# An antibody Fv against a cyanobacterial DUF2007 protein

## The starting interface

The target was a DUF2007 domain-containing protein from Cyanobacteriota, possibly a single domain of it, and the binder was an antibody Fv. All structures were computed models of the complex, and all binding outcomes were predictions, never measurements.

Target sequence: MKYFVCNDQLPLAVYREVAAHLSQIDGVATDVLPQTSNTFAYTQSQVGGLEIEIADPASEASTQVEKILAYYSDRFGPWERQST

Starting heavy and light chains: VH: EVQLQESGPSLVKPSQTLSLTCSVTGDSIDDDFWSWIRKFPGNKLEYMGYIIDKDYTSYHPSLKSRISITRDTSKNQYYLQLNSVTTEDTATYYCASFTIDVWGAGTTVTVSS VL: DIVLTQSPATLSVTPGDSVSLSCRASQSISSLLHWYQQKSHESPRLLIKYASQSFSGIPSRFSGSGSGTDFTLSINSVETEDFGMYFCQQSFNYPYTFGGGTKLEIK

Here is the predicted structure of the unmutated complex.
Amino acid sequence: MKYFVCNDQLPLAVYREVAAHLSQIDGVATDVLPQTSNTFAYTQSQVGGLEIEIADPASEASTQVEKILAYYSDRFGPWERQST
Amino acid sequence: EVQLQESGPSLVKPSQTLSLTCSVTGDSIDDDFWSWIRKFPGNKLEYMGYIIDKDYTSYHPSLKSRISITRDTSKNQYYLQLNSVTTEDTATYYCASFTIDVWGAGTTVTVSS
Amino acid sequence: DIVLTQSPATLSVTPGDSVSLSCRASQSISSLLHWYQQKSHESPRLLIKYASQSFSGIPSRFSGSGSGTDFTLSINSVETEDFGMYFCQQSFNYPYTFGGGTKLEIK
Repeated sequence: MKYFVCNDQLPLAVYREVAAHLSQIDGVATDVLPQTSNTFAYTQSQVGGLEIEIADPASEASTQVEKILAYYSDRFGPWERQST
Repeated sequence: EVQLQESGPSLVKPSQTLSLTCSVTGDSIDDDFWSWIRKFPGNKLEYMGYIIDKDYTSYHPSLKSRISITRDTSKNQYYLQLNSVTTEDTATYYCASFTIDVWGAGTTVTVSS
Repeated sequence: DIVLTQSPATLSVTPGDSVSLSCRASQSISSLLHWYQQKSHESPRLLIKYASQSFSGIPSRFSGSGSGTDFTLSINSVETEDFGMYFCQQSFNYPYTFGGGTKLEIK
């Protein structure tokens, strides 16, 4: 399973910290992606978010990923999500 | 206000298992993730690992074969177990929050015959 | 593992002096460097997160700067309560690592 999260209030450095935590979970891979969106009237180039890949989405890895994401959303504001 | 307090033996013999308890107050142990850190003589700090829930832990690679971190939500405690200790495991042991912004008071453990 | 090298190992200063403590990383760690203070017989205390962000309740005389590999903790007008050990810590990659520390002592 592969999906994408972003948080407008999260600095690039904190995205890398989140990625480091998530990558410690067996079966989880992450990548910090640049922004490539066509955003309305004020498009600009910056970090687009964090891509998360979970090898077995029925495993405990999915629950553990969500707990780490919740830890950071409680402190930095909500994640926006896009699944495939 | 979250407070963390370590407890356990101050002296452990080589080859034995070191067992420490962290008591958490001011927060439920379910509301955060928890870590263990140790400070060796000479001021070297080592991040030993953390626990997310009863089924998931992450450990420092050098400790992976002999460390266990567990928790008991009914007691609001989490635990460190370090097997087969040597004198090189002599250190002050700290419990801490996941991102290390809250620390316990620390407990000094000497491994000696 | 990412090695953090702190220098100098010891700083002896008079209260009122301004000082800088260095932390160097063995590779770029972006801004994922944090500073802790540990006084004798106390637990460490977080001073600065993400290289330059003061933690809640920390006196304004403490400030951090740097990114990449070179980081500095600055103490403007050292007070007698400031002496102790100072550690840097990186959260860029696991295992998380600490520097060897700088001892700030009052002359």

Residues are numbered sequentially along each chain, not by an antibody convention. Binder residues are labelled heavy or light, and unlabelled residues belong to the target.

The Fv sat across two helical stretches. Along one, light Leu32 and Phe92 lay against Arg16, light Tyr50 and Ser91 hydrogen-bonded to Glu17, and light Tyr96 to His21. Along the other, heavy Phe33 and Ile52 covered Lys67 and Ile68, while heavy Asp53 and Asp32 formed salt bridges with Lys67 and Arg75. Heavy Phe98 spanned the two, touching His21 and Tyr71.

Each candidate carried one substitution and was compared with the template, the best design so far. It replaced the template only if predicted to bind better.

## The light chain along Ala13 to Gln24

The first candidate carried light Y94L in CDR-L3, where the tyrosine had rested against Gln24. With this substitution, the binder was predicted to grip the target far more tightly than the starting design. Light Leu94 touched both Gln24 and His21. Heavy Tyr50 gained packing and a hydrogen bond with His21, and the backbone of light Phe92 gained a hydrogen bond to Arg16. The smaller side chain probably let neighbouring residues settle closer to the helix. This candidate became the template.

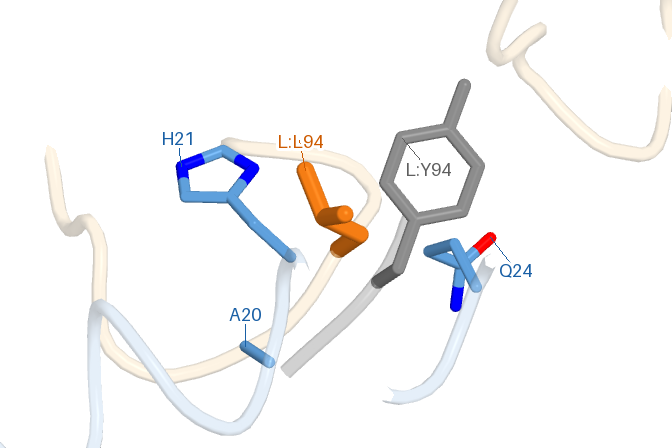
Light Y94L near Ala20, His21 and Gln24, with the old side chain in gray, the new one in orange and target residues in blue. These views use one predicted model apiece and draw its polar contacts as dashes; the text goes by what most predictions agree on, which may be fewer bonds.

Light S30E changed a CDR-L1 serine that only grazed Ala13. Under this substitution, predicted affinity moved downward. The glutamate lay against Arg16 and formed a salt bridge with it, and heavy Asp32 gained a hydrogen bond to Tyr71. However, heavy Thr99 lost its hydrogen bond to Tyr71, heavy Tyr56 its packing on Gln24, and light Tyr50 its contact with Phe76. The new charge pair apparently did not repay these scattered losses.

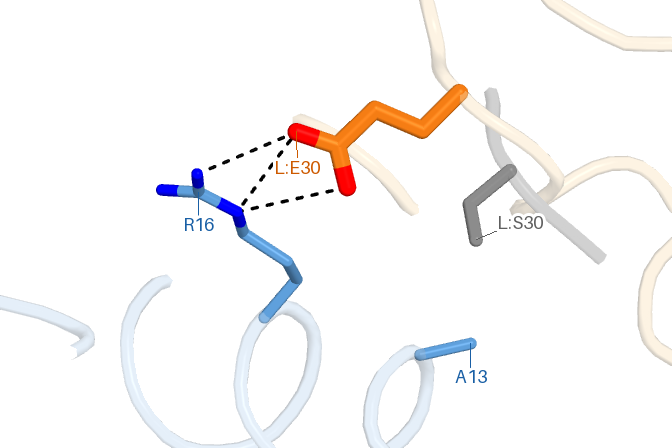
Light S30E with target Ala13 and Arg16.

## The CDR1 loops at Arg75 and Glu17

Heavy D32E lengthened the CDR-H1 aspartate that paired with Arg75. The model indicated impaired binding. Although the charge was unchanged, the glutamate made no salt bridge and merely brushed Tyr71, and heavy Ile52 came away from Lys67. The pairing with Arg75 seemed to require a carboxylate at aspartate's reach.

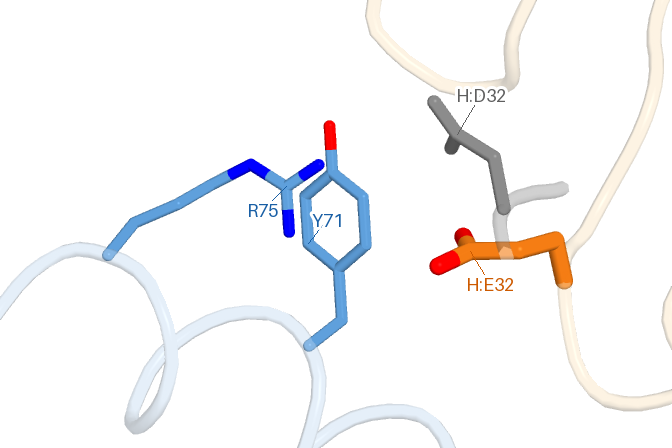
Heavy D32E with target Tyr71 and Arg75.

Light L32F replaced a leucine nestled against Ala13, Arg16 and Glu17. This binder was expected to hold the target much more loosely than the template did. No reliable pose emerged, so there were no new contacts to interpret. A rigid ring may have been too bulky for a place so close to the helix.

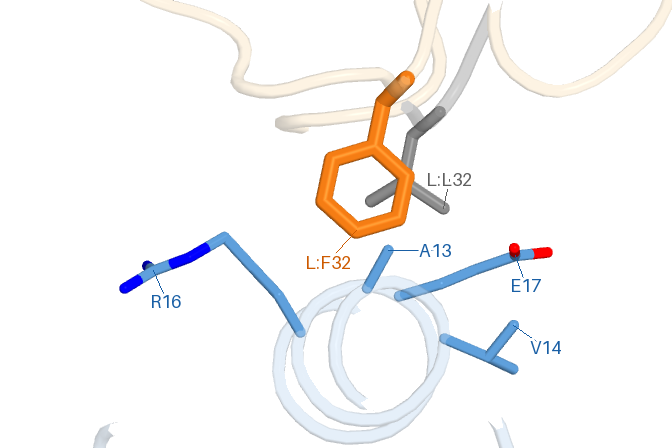
Light L32F with target Ala13, Val14, Arg16 and Glu17.

## CDR-H2 at Lys67 and His21

Heavy D53K reversed the charge of the aspartate that formed a salt bridge with Lys67. Computed affinity fell steeply, and the complex could not be modelled with confidence. Losing the salt bridge was the likely cause, perhaps compounded by repulsion between the two lysines.

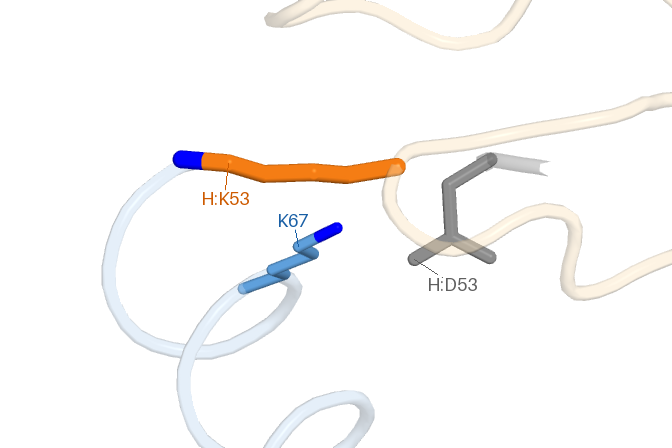
Heavy D53K, laid onto the earlier design's pose, with target Lys67.

Heavy D53Y exchanged the same partner of Lys67 for an uncharged aromatic residue. The prediction was severely impaired binding. The tyrosine packed against Gln64 and Lys67 and made a hydrogen bond with Gln64 involving the backbone. Heavy Ile52 shifted from Lys67 to Gln64, heavy Ser58 engaged Gln24, and heavy Asp55 no longer sat near the like-charged Glu60. These changes looked mostly favourable, which suggested that the missing salt bridge outweighed them.

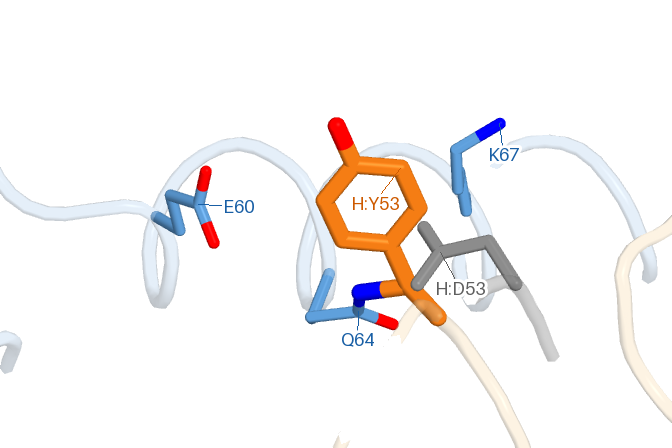
Heavy D53Y with target Glu60, Gln64 and Lys67.

Heavy Y50L removed the tyrosine that, in the template, packed against His21 and hydrogen-bonded to it. The modelled grip became far looser. Leucine scarcely reached His21, light Tyr96 lost its packing on that histidine, and heavy Ile52 lost Lys67. A shorter side chain without a hydroxyl probably could neither engage His21 nor support the residues around it.

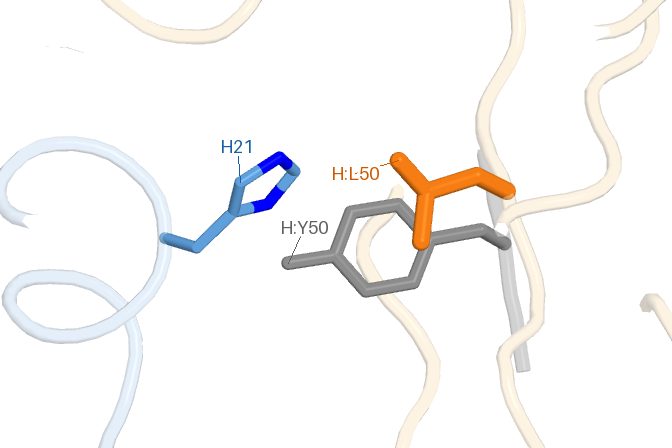
Heavy Y50L with target His21.

## The flanks at Arg16 and Arg75

Light S30G removed the side chain of the serine that skimmed Ala13. Predicted affinity declined. Glycine made no lasting contact with the target, but so little had been lost that the contacts did not explain the result. Serine may have suited the shape of this loop better than either replacement.

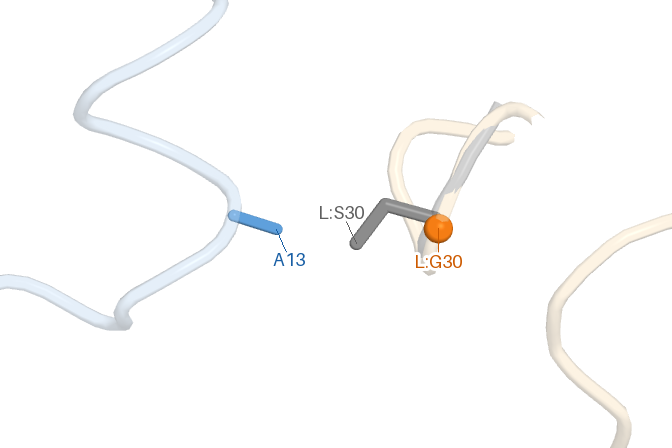
Light S30G with target Ala13.

Heavy D32Y put a ring in place of the aspartate paired with Arg75. The model again gave weaker binding than for the template. The tyrosine only grazed Tyr71, while heavy Ser58 picked up a hydrogen bond to Gln24. Both substitutions at this position had forfeited the salt bridge, making that the likely shared cause.

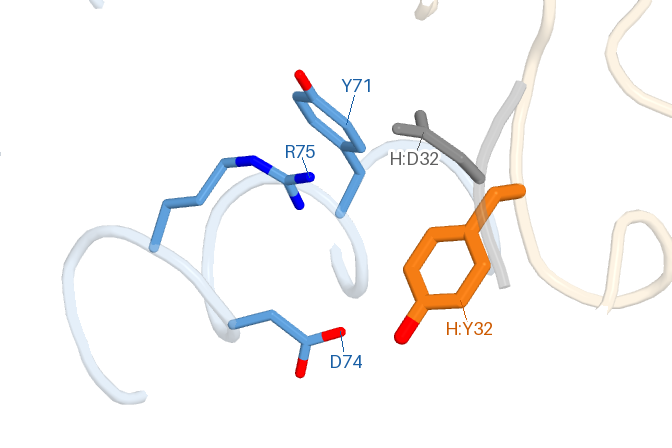
Heavy D32Y with target Tyr71, Asp74 and Arg75.

Light F92V shrank the CDR-L3 phenylalanine that lay against Arg16 and hydrogen-bonded to it through the backbone. This candidate was predicted to grip much more loosely. Valine still touched Arg16, but the backbone hydrogen bond disappeared, as did one from light Asn93, and light Ser30 bonded to the arginine instead. An aromatic face can pair well with arginine, and here it may have held the side chain where CDR-L3 could bond to it.

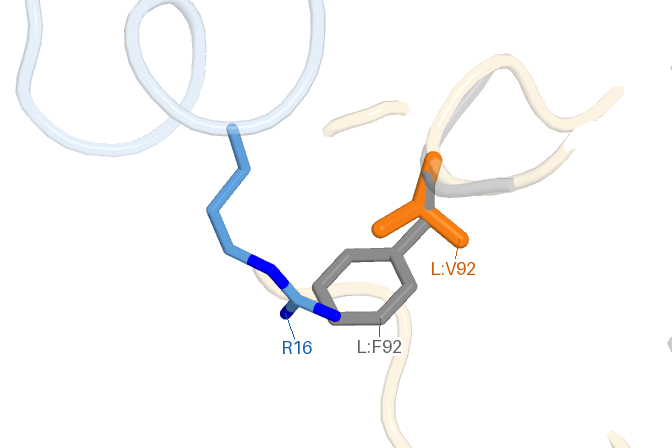
Light F92V with target Arg16.

## The heavy chain from Lys67 to Gln24

Heavy D53N swapped the aspartate opposite Lys67 for its neutral amide. Expected affinity dropped sharply, and no dependable pose was found. Because asparagine is nearly the same size and shape as aspartate, this was the cleanest evidence that the negative charge itself mattered, in agreement with the lysine and tyrosine results.

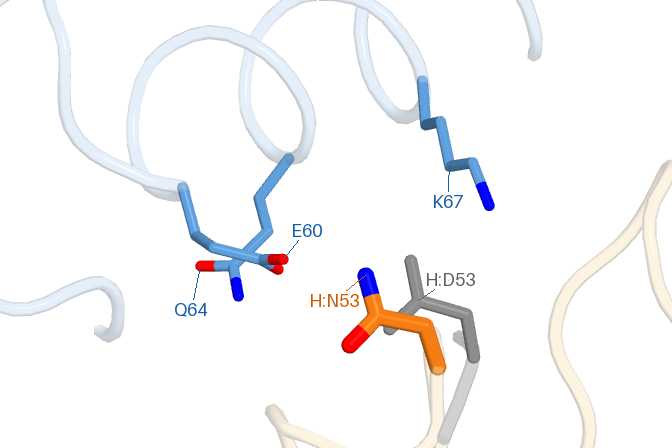
Heavy D53N with target Glu60, Gln64 and Lys67.

Heavy F98I altered the CDR-H3 residue that spanned His21 and Tyr71. Modelling pointed to greatly impaired binding. Isoleucine still touched both, but light Leu94 lost His21 and heavy Ile52 lost Lys67, while heavy Asp53 gained contact with Gln64 and heavy Ser58 with Gln24. A flat ring probably fitted against the two target rings better than a branched side chain, a difference that the retained contacts alone did not reveal.

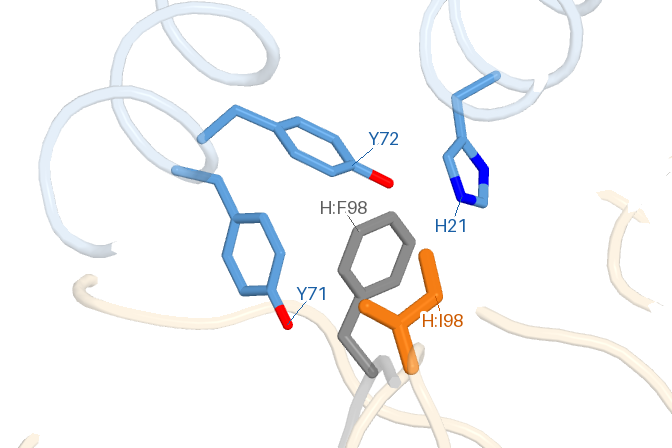
Heavy F98I with target His21, Tyr71 and Tyr72.

Heavy S58V changed a CDR-H2 serine that only brushed Gln24. The binder was predicted to grip the target more tightly than the template did. Valine packed against Gln24, and heavy Tyr56 gained a hydrogen bond to the Ile25 backbone, a contact also seen in the starting design. The added nonpolar bulk probably filled a small gap and steadied the neighbouring tyrosine. This candidate, carrying light Y94L/heavy S58V, became the template.

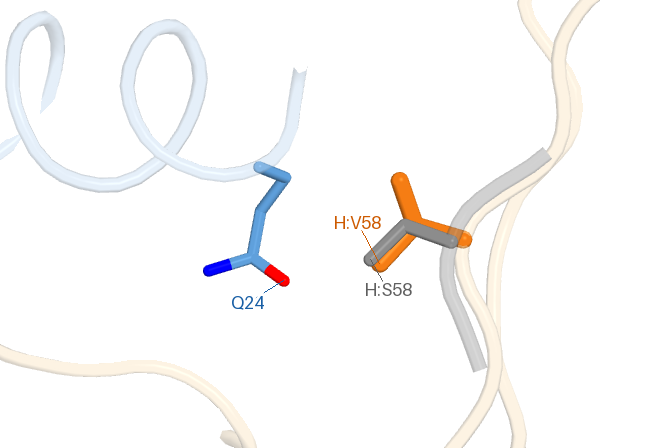
Heavy S58V with target Gln24.

## CDR-L1 and CDR-L2 at Arg16 and Glu17

Light S30E was then made on the new template, where the serine still barely reached Ala13. Computed affinity moved downward. The glutamate again packed and paired with Arg16, but light Phe92 and Asn93 lost their hydrogen bonds to that arginine, and heavy Tyr56 lost its bond to the Gln24 backbone. The glutamate may have competed with CDR-L3 for Arg16. The losses differed between the two templates, but on both the salt bridge came at the expense of existing contacts.

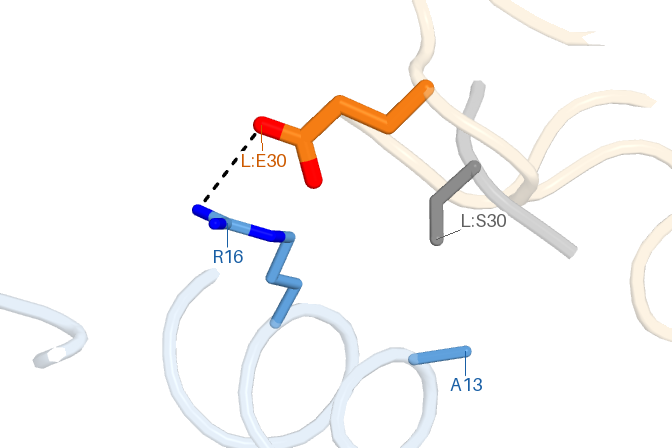
Light S30E with target Ala13 and Arg16.

Light Y50T replaced the CDR-L2 tyrosine that lay across Val14, Glu17 and Phe76 and hydrogen-bonded to Glu17. The model indicated much poorer binding and offered no trustworthy pose. Threonine kept a hydroxyl but was probably too short to deliver it to Glu17 or to cover the nonpolar patch.

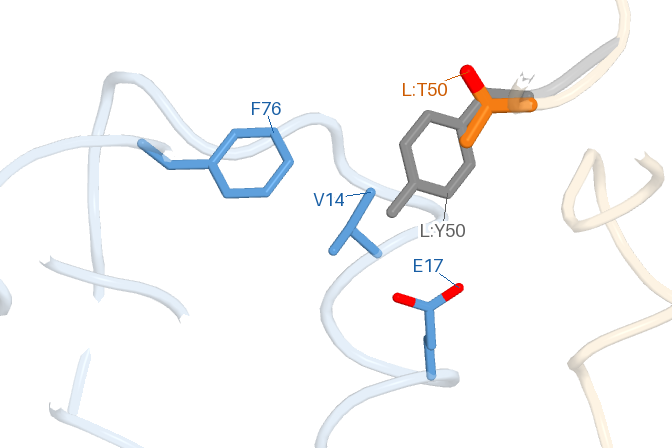
Light Y50T, laid onto the earlier design's pose, with target Val14, Glu17 and Phe76.

Light Y50G stripped away the same tyrosine side chain that reached Val14, Glu17 and Phe76. The predicted hold on the target was far looser than the template's. Glycine kept no stable contact. Together with threonine, it suggested that this position needed a large side chain able to reach both helical stretches.

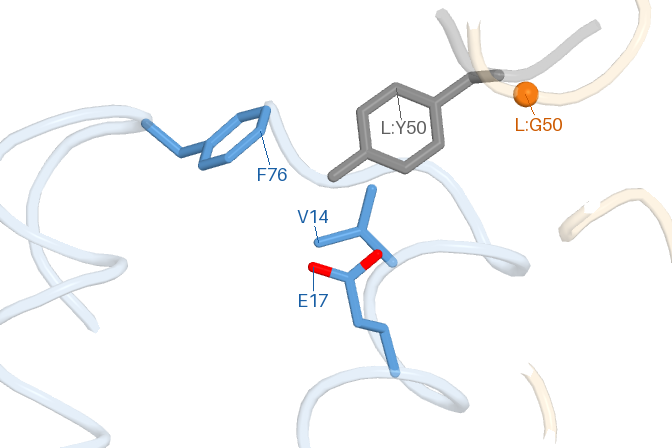
Light Y50G with target Val14, Glu17 and Phe76.

## The resulting design and the target's preferences

The best design overall was light Y94L/heavy S58V. It had a confidently modelled interface and was predicted to bind far better than the starting Fv.

Final heavy and light chains: VH: EVQLQESGPSLVKPSQTLSLTCSVTGDSIDDDFWSWIRKFPGNKLEYMGYIIDKDYTVYHPSLKSRISITRDTSKNQYYLQLNSVTTEDTATYYCASFTIDVWGAGTTVTVSS VL: DIVLTQSPATLSVTPGDSVSLSCRASQSISSLLHWYQQKSHESPRLLIKYASQSFSGIPSRFSGSGSGTDFTLSINSVETEDFGMYFCQQSFNLPYTFGGGTKLEIK

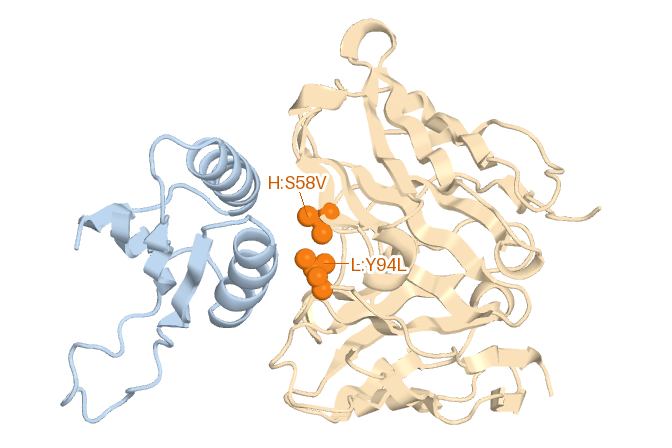
The whole final complex, with the target in pale blue, the binder in pale orange and the side chains that differ from the start as orange spheres.

The predictions favoured aromatic residues at four positions: heavy Tyr50 at His21, heavy Phe98 at His21 and Tyr71, light Phe92 at Arg16, and light Tyr50 across Val14, Glu17 and Phe76. They also favoured aspartate at heavy 53, opposite Lys67, and with a smaller margin at heavy 32, opposite Arg75. Compact aliphatic side chains suited the surface around Gln24, with leucine at light 94 and valine at heavy 58. Near Ala13, leucine was preferred at light 32 and serine at light 30. Other contacts, including those of heavy Phe33, Ile52, Tyr56 and Thr99 and light Ser91 and Tyr96, were present in the final design but were never tested by substitution.

The changes to avoid, on these predictions, were shrinking any of the four aromatics, neutralising heavy Asp32 or Asp53, lengthening the former or reversing the charge of the latter, placing a phenyl ring at light 32, and using glycine or glutamate at light 30. The modelled gains came from adjusting nonpolar fit around Gln24 and His21 while leaving the existing salt bridges in place.